The target is an archaeal plasmid stabilization protein.

Target sequence: MRYNVLISKTARRTLENLQEKDKQRIISKLKELTNNPGKRRTKMNIKKLRDTDPTLYRLRVGDFRVIYAIIGDEVKVTEIMHRGKNYRGY

Starting antibody Fv, numbered sequentially along each chain: VH: EVKLVESGGGLVKPGGSLKLSCTASGITFEDFWMSWVRQIPEKRLEWVASIHYNSNIYYPDSVKGRFTISRDNVRNILYLQMSSLRSEDTALYYCARGKSLDYWGQGTLVTVSS VL: DIVMTQAAFSNPVTLGTSASISCRSTKSLDEIQALFSMYWYLQKPGQSPQLLIYQLDNRASGVPDRFSSSGSGTDFTLRISRVEAEDVGVYYCAQLLEDLWTFGGGTKLEIK

This is the structural model for those sequences.
């Protein structure tokens, strides 16, 4: 099954403000979420987050984390954040 | 696999009403965005209505106020209630699945004529 | 109101050569908007439309890699390398913006 990747306004603004190299790296990985977005595999560092409603996933892309939900044929990216301190919720 | 079957089309006079149904199988229906798209006799495609899994509903101006999309997630049926029908509503009406419209039914024909 | 414009006919192509189908929108899309907004559908003779390309450049399931798509701003292009007889049909571009769909008028691909 192929998924539509959707990006929140917050995540879009983060992506637009990244240096071009990081932006393109993240876009490339987002396109890979069109297939099997819930499964960890080679070069796709995916983790299912516990104690979230709805269920959330995290994809690591270098120093960035991509947070998303899966529903129907959609992958809904809610946040893109730098790997930093104080992100204890996920 | 996934099947979408439209029904309820027919001949109706201008100003009349008609309710279309689309029965879905092979999917977790409640998780999918669902849409109606019509094909006008000149082979143009025109989007008519969408209903999200979160119950948000969208229409183009051409049908807003005249058409109502709804869904029954228990029976896996998508509906289109059409009222105040006009000759330009004559078309083959397709039901389509998902945000990408990745599966389409065979369509049900609606003819609006005196 | 957004209008999606396509020529009604492609230039006829010889089997095994390349074809391009153009689509122009009255709404200008930046790079990221285009990634999430543009779709292509194929309707073969006597069939329902089928998804070909979603979200600018992703091929739908079962679509061969000789199909590709690109574009931004107002101009979008579907390219078909090594055209085959089964590619005959009408190609529709479509745009999904703010949960509202707009379809182009369709371009009929013809084989010499």
């Amino acid at each position: 099954m192929r998924y539509n990747v959707l990006i929140s306004k917050t995540a879009r603004r983060t992506l637009e403000n990244l240096q071009e190299k990081d932006k393109q790296r993240i876009i490339s990985k987002l396109k890979e979420l069109t297939n099997n977005p819930g499964k960890r595999r080679t070069k796709m560092n995916i983790k299912k987050l516990r104690d979230t409603d709805p269920t959330l996933y995290r994809l690591r892309v270098g120093d960035f984390r991509v947070i998303y939900a899966i529903i129907g044929d959609e992958v809904k990216v809610t946040e893109i954040m730098h790997r930093g301190k104080n992100y204890r919720g996920y | 696999e996934v099947k979408l079957v439209e029904s309820g089309g027919g001949l109706v006079k201008p100003g009349g009403s008609l309710k279309l149904s689309c029965t879905a199988s092979g999917i977790t229906f409640e998780d999918f965005w669902m849409s109606w798209v019509r094909q006008i006799p000149e082979k143009r495609l025109e989007w008519v209505a969408s209903i999200h899994y979160n119950s948000n509903i969208y229409y183009p101006d051409s049908v807003k106020g005249r058409f109502t999309i709804s869904r029954d997630n228990v029976r896996n049926i998508l509906y289109l209630q059409m009222s105040s029908l006009r000759s330009e509503d004559t078309a083959l009406y397709y039901c389509a699945r998902g945000k990408s419209l990745d599966y389409w039914g065979q369509g049900t024909l609606v003819t609006v004529s005196s | 109101d957004i209008v999606m414009t396509q020529a009604a006919f492609s230039n006829p192509v010889t089997l095994g050569t390349s074809a391009s189908i153009s689509c122009r929108s009255t709404k200008s899309l930046d790079e990221i908007q285009a990634l999430f907004s543009m779709y292509w559908y194929l309707q073969k003779p006597g069939q329902s439309p089928q998804l070909l390309i979603y979200q600018l450049d992703n091929r739908a399931s079962g679509v061969p890699d000789r199909f590709s798509s690109s574009g931004s701003g107002t101009d979008f292009t579907l390219r078909i390398s090594r055209v085959e007889a089964e590619d005959v049909g009408v190609y529709y571009c479509a745009q999904l913006l703010e949960d509202l769909w707009t379809f182009g008028g369709g371009t009929k691909l013809e084989i010499k």

All structures and binding effects described here were computed, not measured in a laboratory.

## Design 1

L:I32A/L:Y54R scored below the starting baseline in predicted binding. (H: and L: mark the antibody's heavy and light chains; target residues have no prefix.) L:Ile32 in CDR-L1 had packed against Arg12, Leu15 and Glu16, and framework residue L:Tyr54 against Arg2 and Thr34. The mutant had no reliable pose. Alanine offers less surface and arginine might repel Arg2, but the two effects could not be separated.

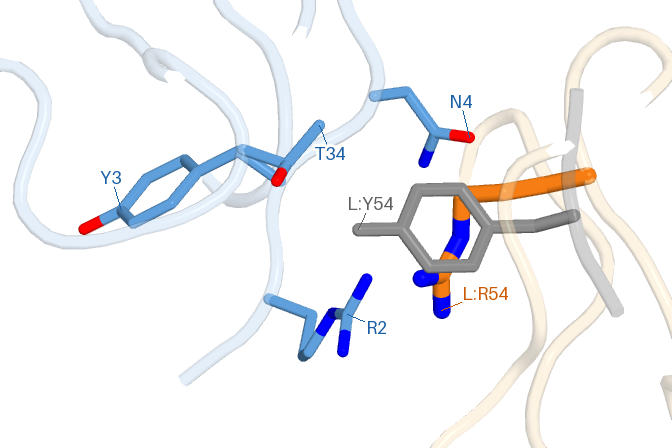
L:Y54R with Arg2, Tyr3, Asn4 and Thr34, showing the old side chain in gray, the new in orange and target residues in blue. Each close-up shows one of several predicted models, with close polar atoms joined by dashes; the text follows the consensus of the predictions, so the two can differ.

## Design 2

With H:G98H, computed binding went down. H:Gly98 in CDR-H3 had only grazed Asp73, and the mutant could not be placed with confidence. A ring may crowd this spot, or the loop may need glycine's flexibility.

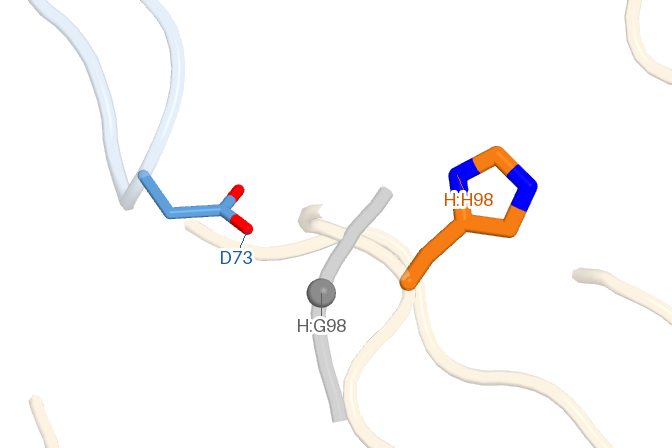
H:G98H near Asp73, overlaid on the baseline pose.

## Design 3

H:F32M/L:F36I was predicted to impair binding. H:Phe32 in CDR-H1 had rested on Met1, Gly72 and Asp73, and L:Phe36 in CDR-L1 on the strand residues Val5 and Ile7. No dependable pose remained, perhaps because one or both patches needed a broad aromatic face.

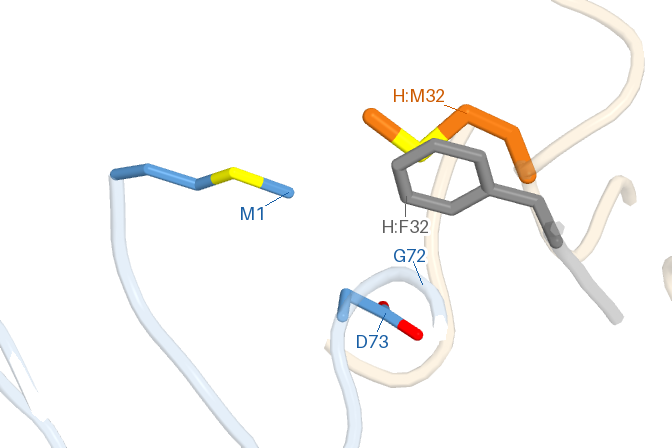
H:F32M with Met1, Gly72 and Asp73.

## Design 4

L:I32T/L:D57G underperformed in silico. Threonine put a smaller, more polar group where L:Ile32 had met Leu15 and its neighbors, while glycine removed the CDR-L2 carboxylate that paired with Lys31. Either loss could explain the uncertain binding mode.

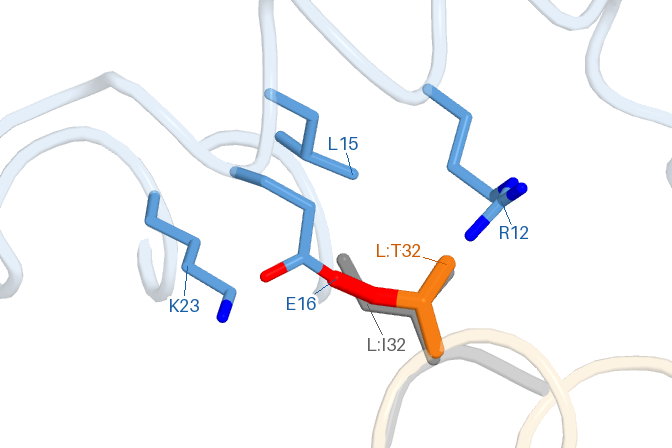
L:I32T with Arg12, Leu15, Glu16 and Lys23.

## Design 5

H:F32L was expected to reduce affinity. It yielded no trustworthy pose and isolated the cost of replacing H:Phe32. Leucine is also hydrophobic, so the ring's flat shape probably mattered against Met1, Gly72 and Asp73.

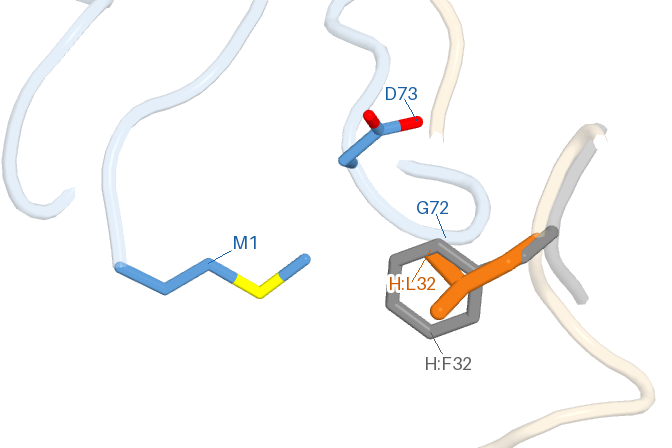
H:F32L with Met1, Gly72 and Asp73.

## Design 6

L:M38I was predicted to improve binding and became the baseline. Neither side chain at this CDR-L1 position touched the target consistently, so contacts did not explain the gain. The more rigid isoleucine may have steadied the loop.

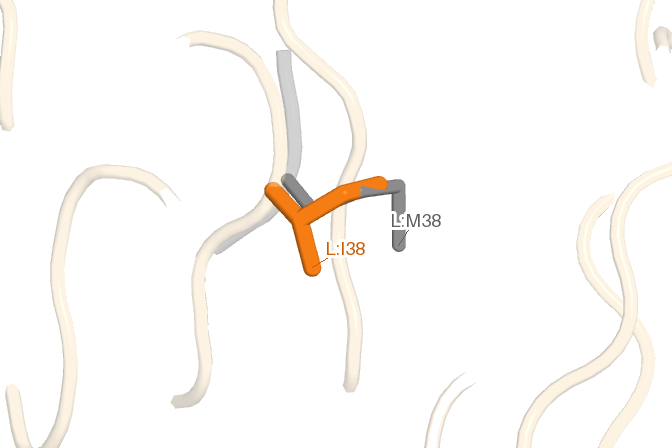
L:M38I, with no target residue close enough to draw.

## Design 7

Computed binding fell sharply with L:Y54K/L:Q55E. L:Tyr54 had lain against Arg2 and Thr34, while L:Gln55 in CDR-L2 had packed on Asn4 and Val5 and hydrogen-bonded to the Val5 backbone. The mutant's placement was unresolved. Lysine might repel Arg2, and glutamate lacks glutamine's hydrogen-bond donor.

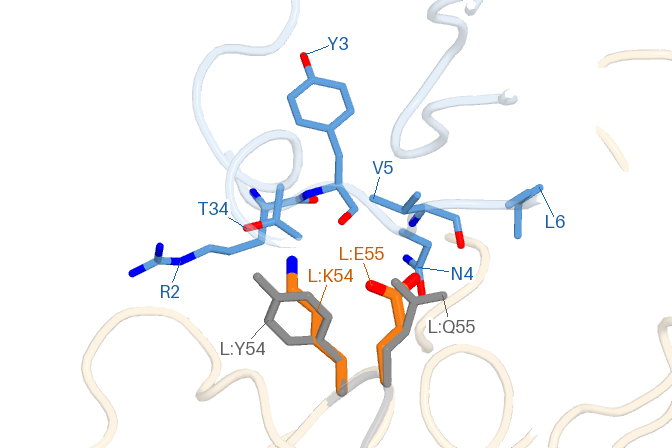
L:Y54K/L:Q55E overlaid on the baseline pose, with Arg2 through Leu6 and Thr34.

## Design 8

H:Y53L scored far below the baseline in predicted binding. H:Tyr53 in CDR-H2 had packed on Ile71 and Glu74 and hydrogen-bonded to Glu74 and Lys76. Leucine has neither ring nor hydroxyl, which plausibly explains why no convincing complex emerged.

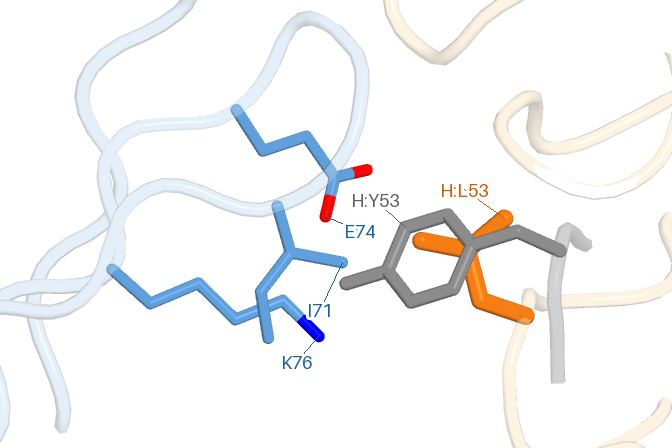
H:Y53L with Ile71, Glu74 and Lys76.

## Design 9

L:D57Y was expected to reduce affinity greatly. It removed the salt bridge to Lys31 and left the pose in doubt. Like the earlier glycine, tyrosine is neutral, suggesting that negative charge mattered here, although its bulk may have added to the cost.

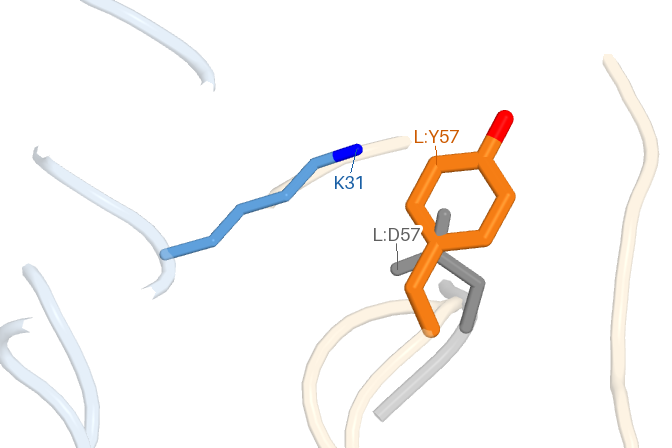
L:D57Y with Lys31.

## Design 10

H:G98R/L:D30T underperformed badly in silico. No firm pose was found. Arginine might have complemented Asp73 but, like histidine, demanded room that H:Gly98 had not. Threonine meanwhile gave up the salt bridge from L:Asp30 in CDR-L1 to Arg12, though it also removed a like charge near Glu16.

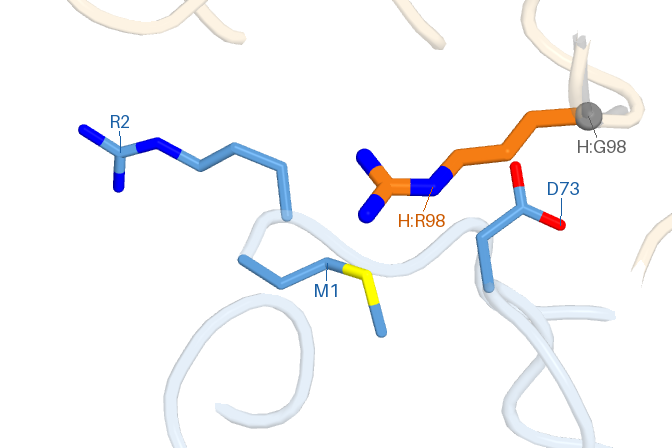
H:G98R overlaid on the baseline pose, with Met1, Arg2 and Asp73.

## Design 11

L:E31R was predicted to impair binding severely. L:Glu31 in CDR-L1 had formed a salt bridge with Lys23 and a hydrogen bond with Gln24, despite lying near Glu20. The charge reversal gave no reliable pose, suggesting that pairing with Lys23 mattered more than avoiding Glu20.

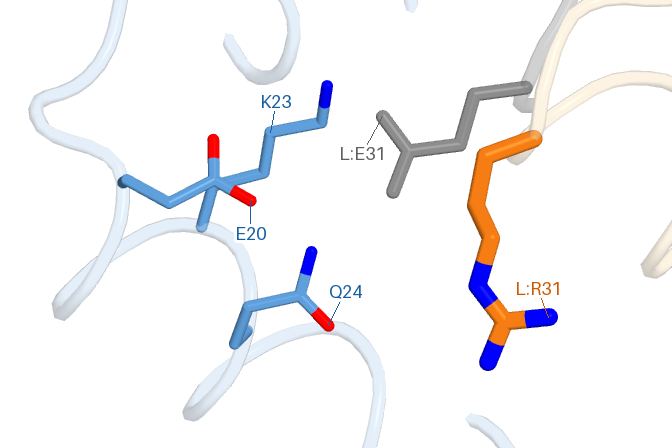
L:E31R overlaid on the baseline pose, with Glu20, Lys23 and Gln24.

## Design 12

With L:Y39E, computed binding went down steeply. L:Tyr39 in CDR-L1 had hydrogen-bonded to Asn4, and the mutant's orientation was uncertain. The shorter glutamate may have failed to reach Asn4 while putting a charge in a sheltered place.

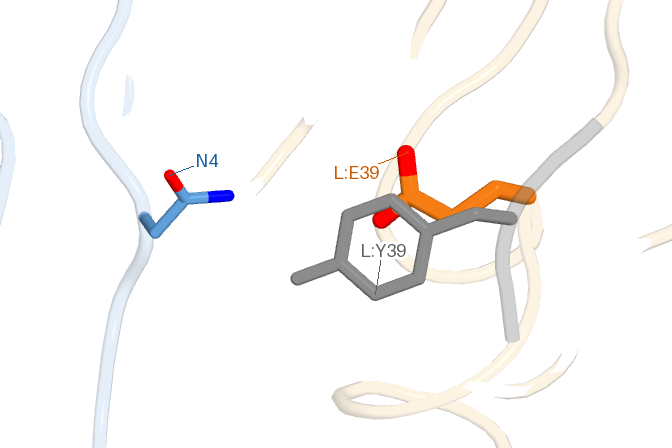
L:Y39E with Asn4.

## Design 13

H:W33R was expected to enhance affinity greatly and became the baseline. H:Trp33 in CDR-H1 had hardly reached Glu74, whereas arginine packed against it and formed a salt bridge, the likely source of the gain.

The surrounding contacts shifted too. H:Tyr53 let go of Glu74, and H:Lys99 of Leu6. H:Ser100 gained a backbone hydrogen bond to Asp73, while Lys31 gained one from L:Leu35 and packing from L:Phe36.

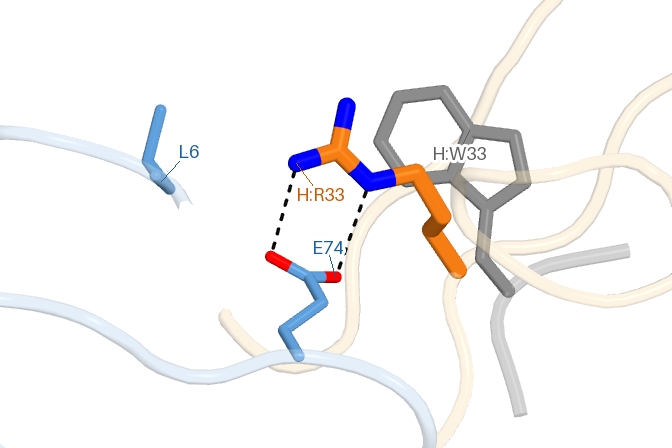
H:W33R with Leu6 and Glu74.

## Design 14

H:F32R/L:R59F scored below the new baseline in predicted binding. H:Arg32 kept contact with Gly72 and Asp73 but lost Met1, again consistent with a preference for phenylalanine. In CDR-L2, L:Arg59 had brushed Arg2, and its replacement made no lasting contact. The H:Ser100 backbone bond to Asp73 also disappeared, and new packing on Leu6 and Lys9 apparently did not compensate.

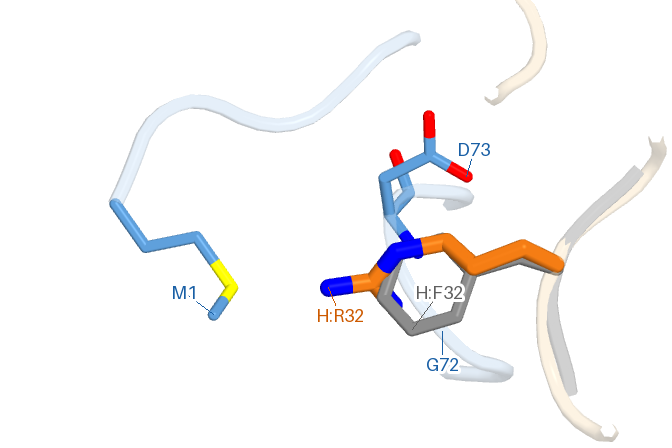
H:F32R with Met1, Gly72 and Asp73.

## Design 15

H:D31I/L:I32L outperformed the baseline in silico and replaced it. In CDR-H1, H:Asp31 had packed on Ile71, whereas isoleucine rested on Gly72. L:Leu32 retained Arg12 and Leu15 and also reached Ile27. The gain came although Lys31 lost backbone bonds with L:Leu35 and L:Gln55 and packing with L:Phe36. Better hydrophobic fit or less negative charge near Asp73 and Glu74 may have helped, but neither mutation was tried alone.

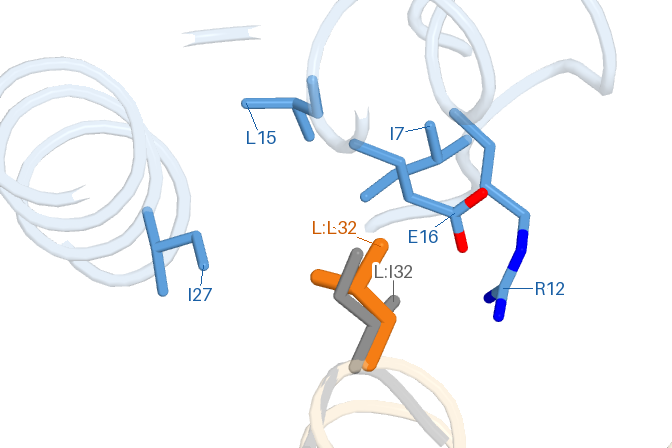
L:I32L with Ile7, Arg12, Leu15, Glu16 and Ile27.

## Design 16

H:R33Y/H:K99M was predicted to impair binding substantially. H:Tyr33 lost the salt bridge and, like the original tryptophan, scarcely met Glu74. In CDR-H3, H:Met99 kept lysine's packing on Asn4 and Glu74 and its backbone bond to Asp73, and added Leu6. H:Ser100 lost its hydrogen bonds to Asp73. Removing positive charge beside this acidic pair probably outweighed the extra packing.

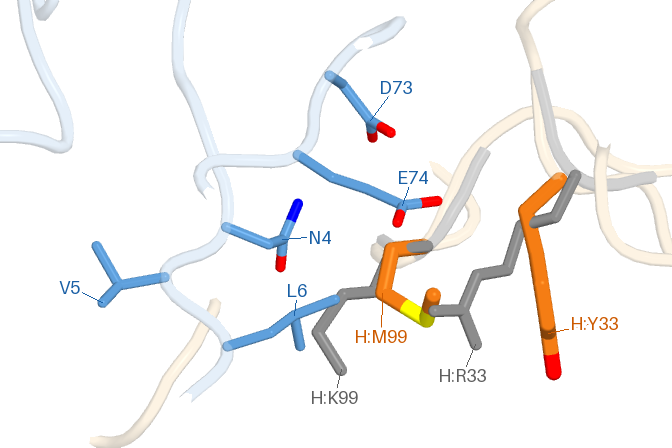
H:R33Y/H:K99M with Asn4, Val5, Leu6, Asp73 and Glu74.

## Design 17

Computed binding dropped markedly with H:S100G/L:L32S. H:Ser100 in CDR-H3 had hydrogen-bonded to Asp73 through both backbone and side chain, and L:Leu32 had covered Arg12, Leu15 and Ile27. No credible pose was obtained. The missing hydroxyl, the reduced hydrophobic surface or both could have been responsible.

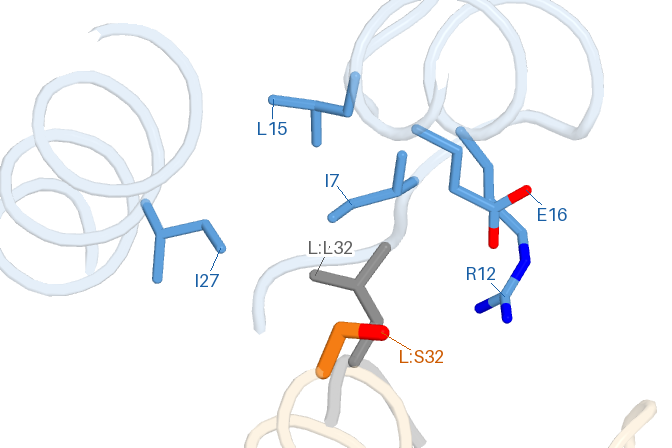
L:L32S overlaid on the baseline pose, with Ile7, Arg12, Leu15, Glu16 and Ile27.

## Design 18

L:L32D was expected to reduce affinity drastically. Aspartate replaced a side chain that had packed on Arg12, Leu15 and Ile27, and the complex could not be modelled reliably. Burying a charge against Leu15 and Ile27 was probably costly. Together with the alanine, threonine and serine designs, this pointed to a need for a sizeable hydrophobe.

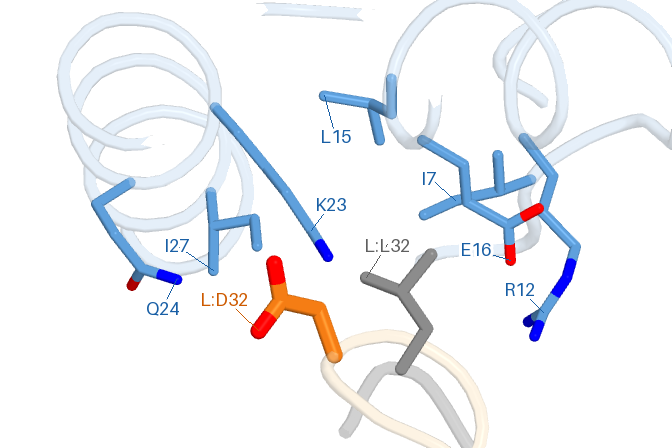
L:L32D overlaid on the baseline pose, with Ile7, Arg12, Leu15, Glu16, Lys23, Gln24 and Ile27.

## What the target wants

The best design was Design 15, carrying H:D31I/H:W33R/L:I32L/L:M38I. Its predicted binding was far above that of the start, and its interface was modelled with confidence.

Final sequence: VH: EVKLVESGGGLVKPGGSLKLSCTASGITFEIFRMSWVRQIPEKRLEWVASIHYNSNIYYPDSVKGRFTISRDNVRNILYLQMSSLRSEDTALYYCARGKSLDYWGQGTLVTVSS VL: DIVMTQAAFSNPVTLGTSASISCRSTKSLDELQALFSIYWYLQKPGQSPQLLIYQLDNRASGVPDRFSSSGSGTDFTLRISRVEAEDVGVYYCAQLLEDLWTFGGGTKLEIK

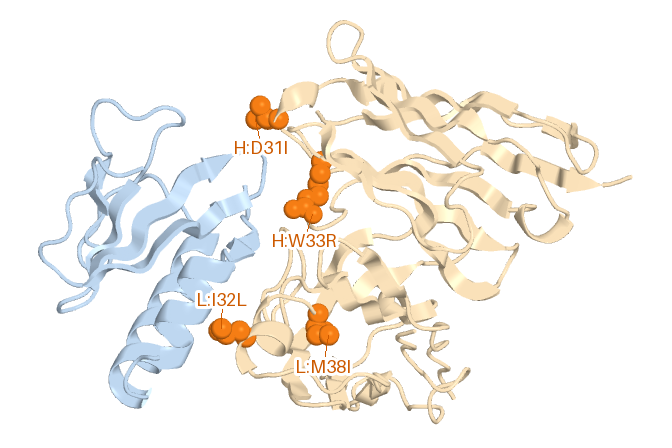
The final complex, with the target in pale blue, the binder in pale orange and the changed side chains as orange spheres.

On the heavy chain, the predictions favored positive charge facing Asp73 and Glu74, most clearly H:Arg33. They also favored H:Phe32 against Met1 and Gly72, H:Tyr53 against Ile71 and Lys76, and glycine at H:98. H:Ile31, H:Lys99 and H:Ser100 belonged to the best interface, though their individual contributions were not isolated.

On the light chain, they favored leucine or isoleucine at L:32 against Leu15, acidic residues at L:31 and L:57 facing Lys23 and Lys31, L:Tyr39 bonding to Asn4, and isoleucine at L:38 away from the target. Paired mutations gave weaker support for keeping L:Asp30 by Arg12, and L:Phe36, L:Tyr54 and L:Gln55 along the target's N-terminal segment.

The predictions argued against replacing closely packed aromatic rings, neutralizing or reversing salt-bridge partners, adding bulk at H:98, and placing small or polar side chains at L:32.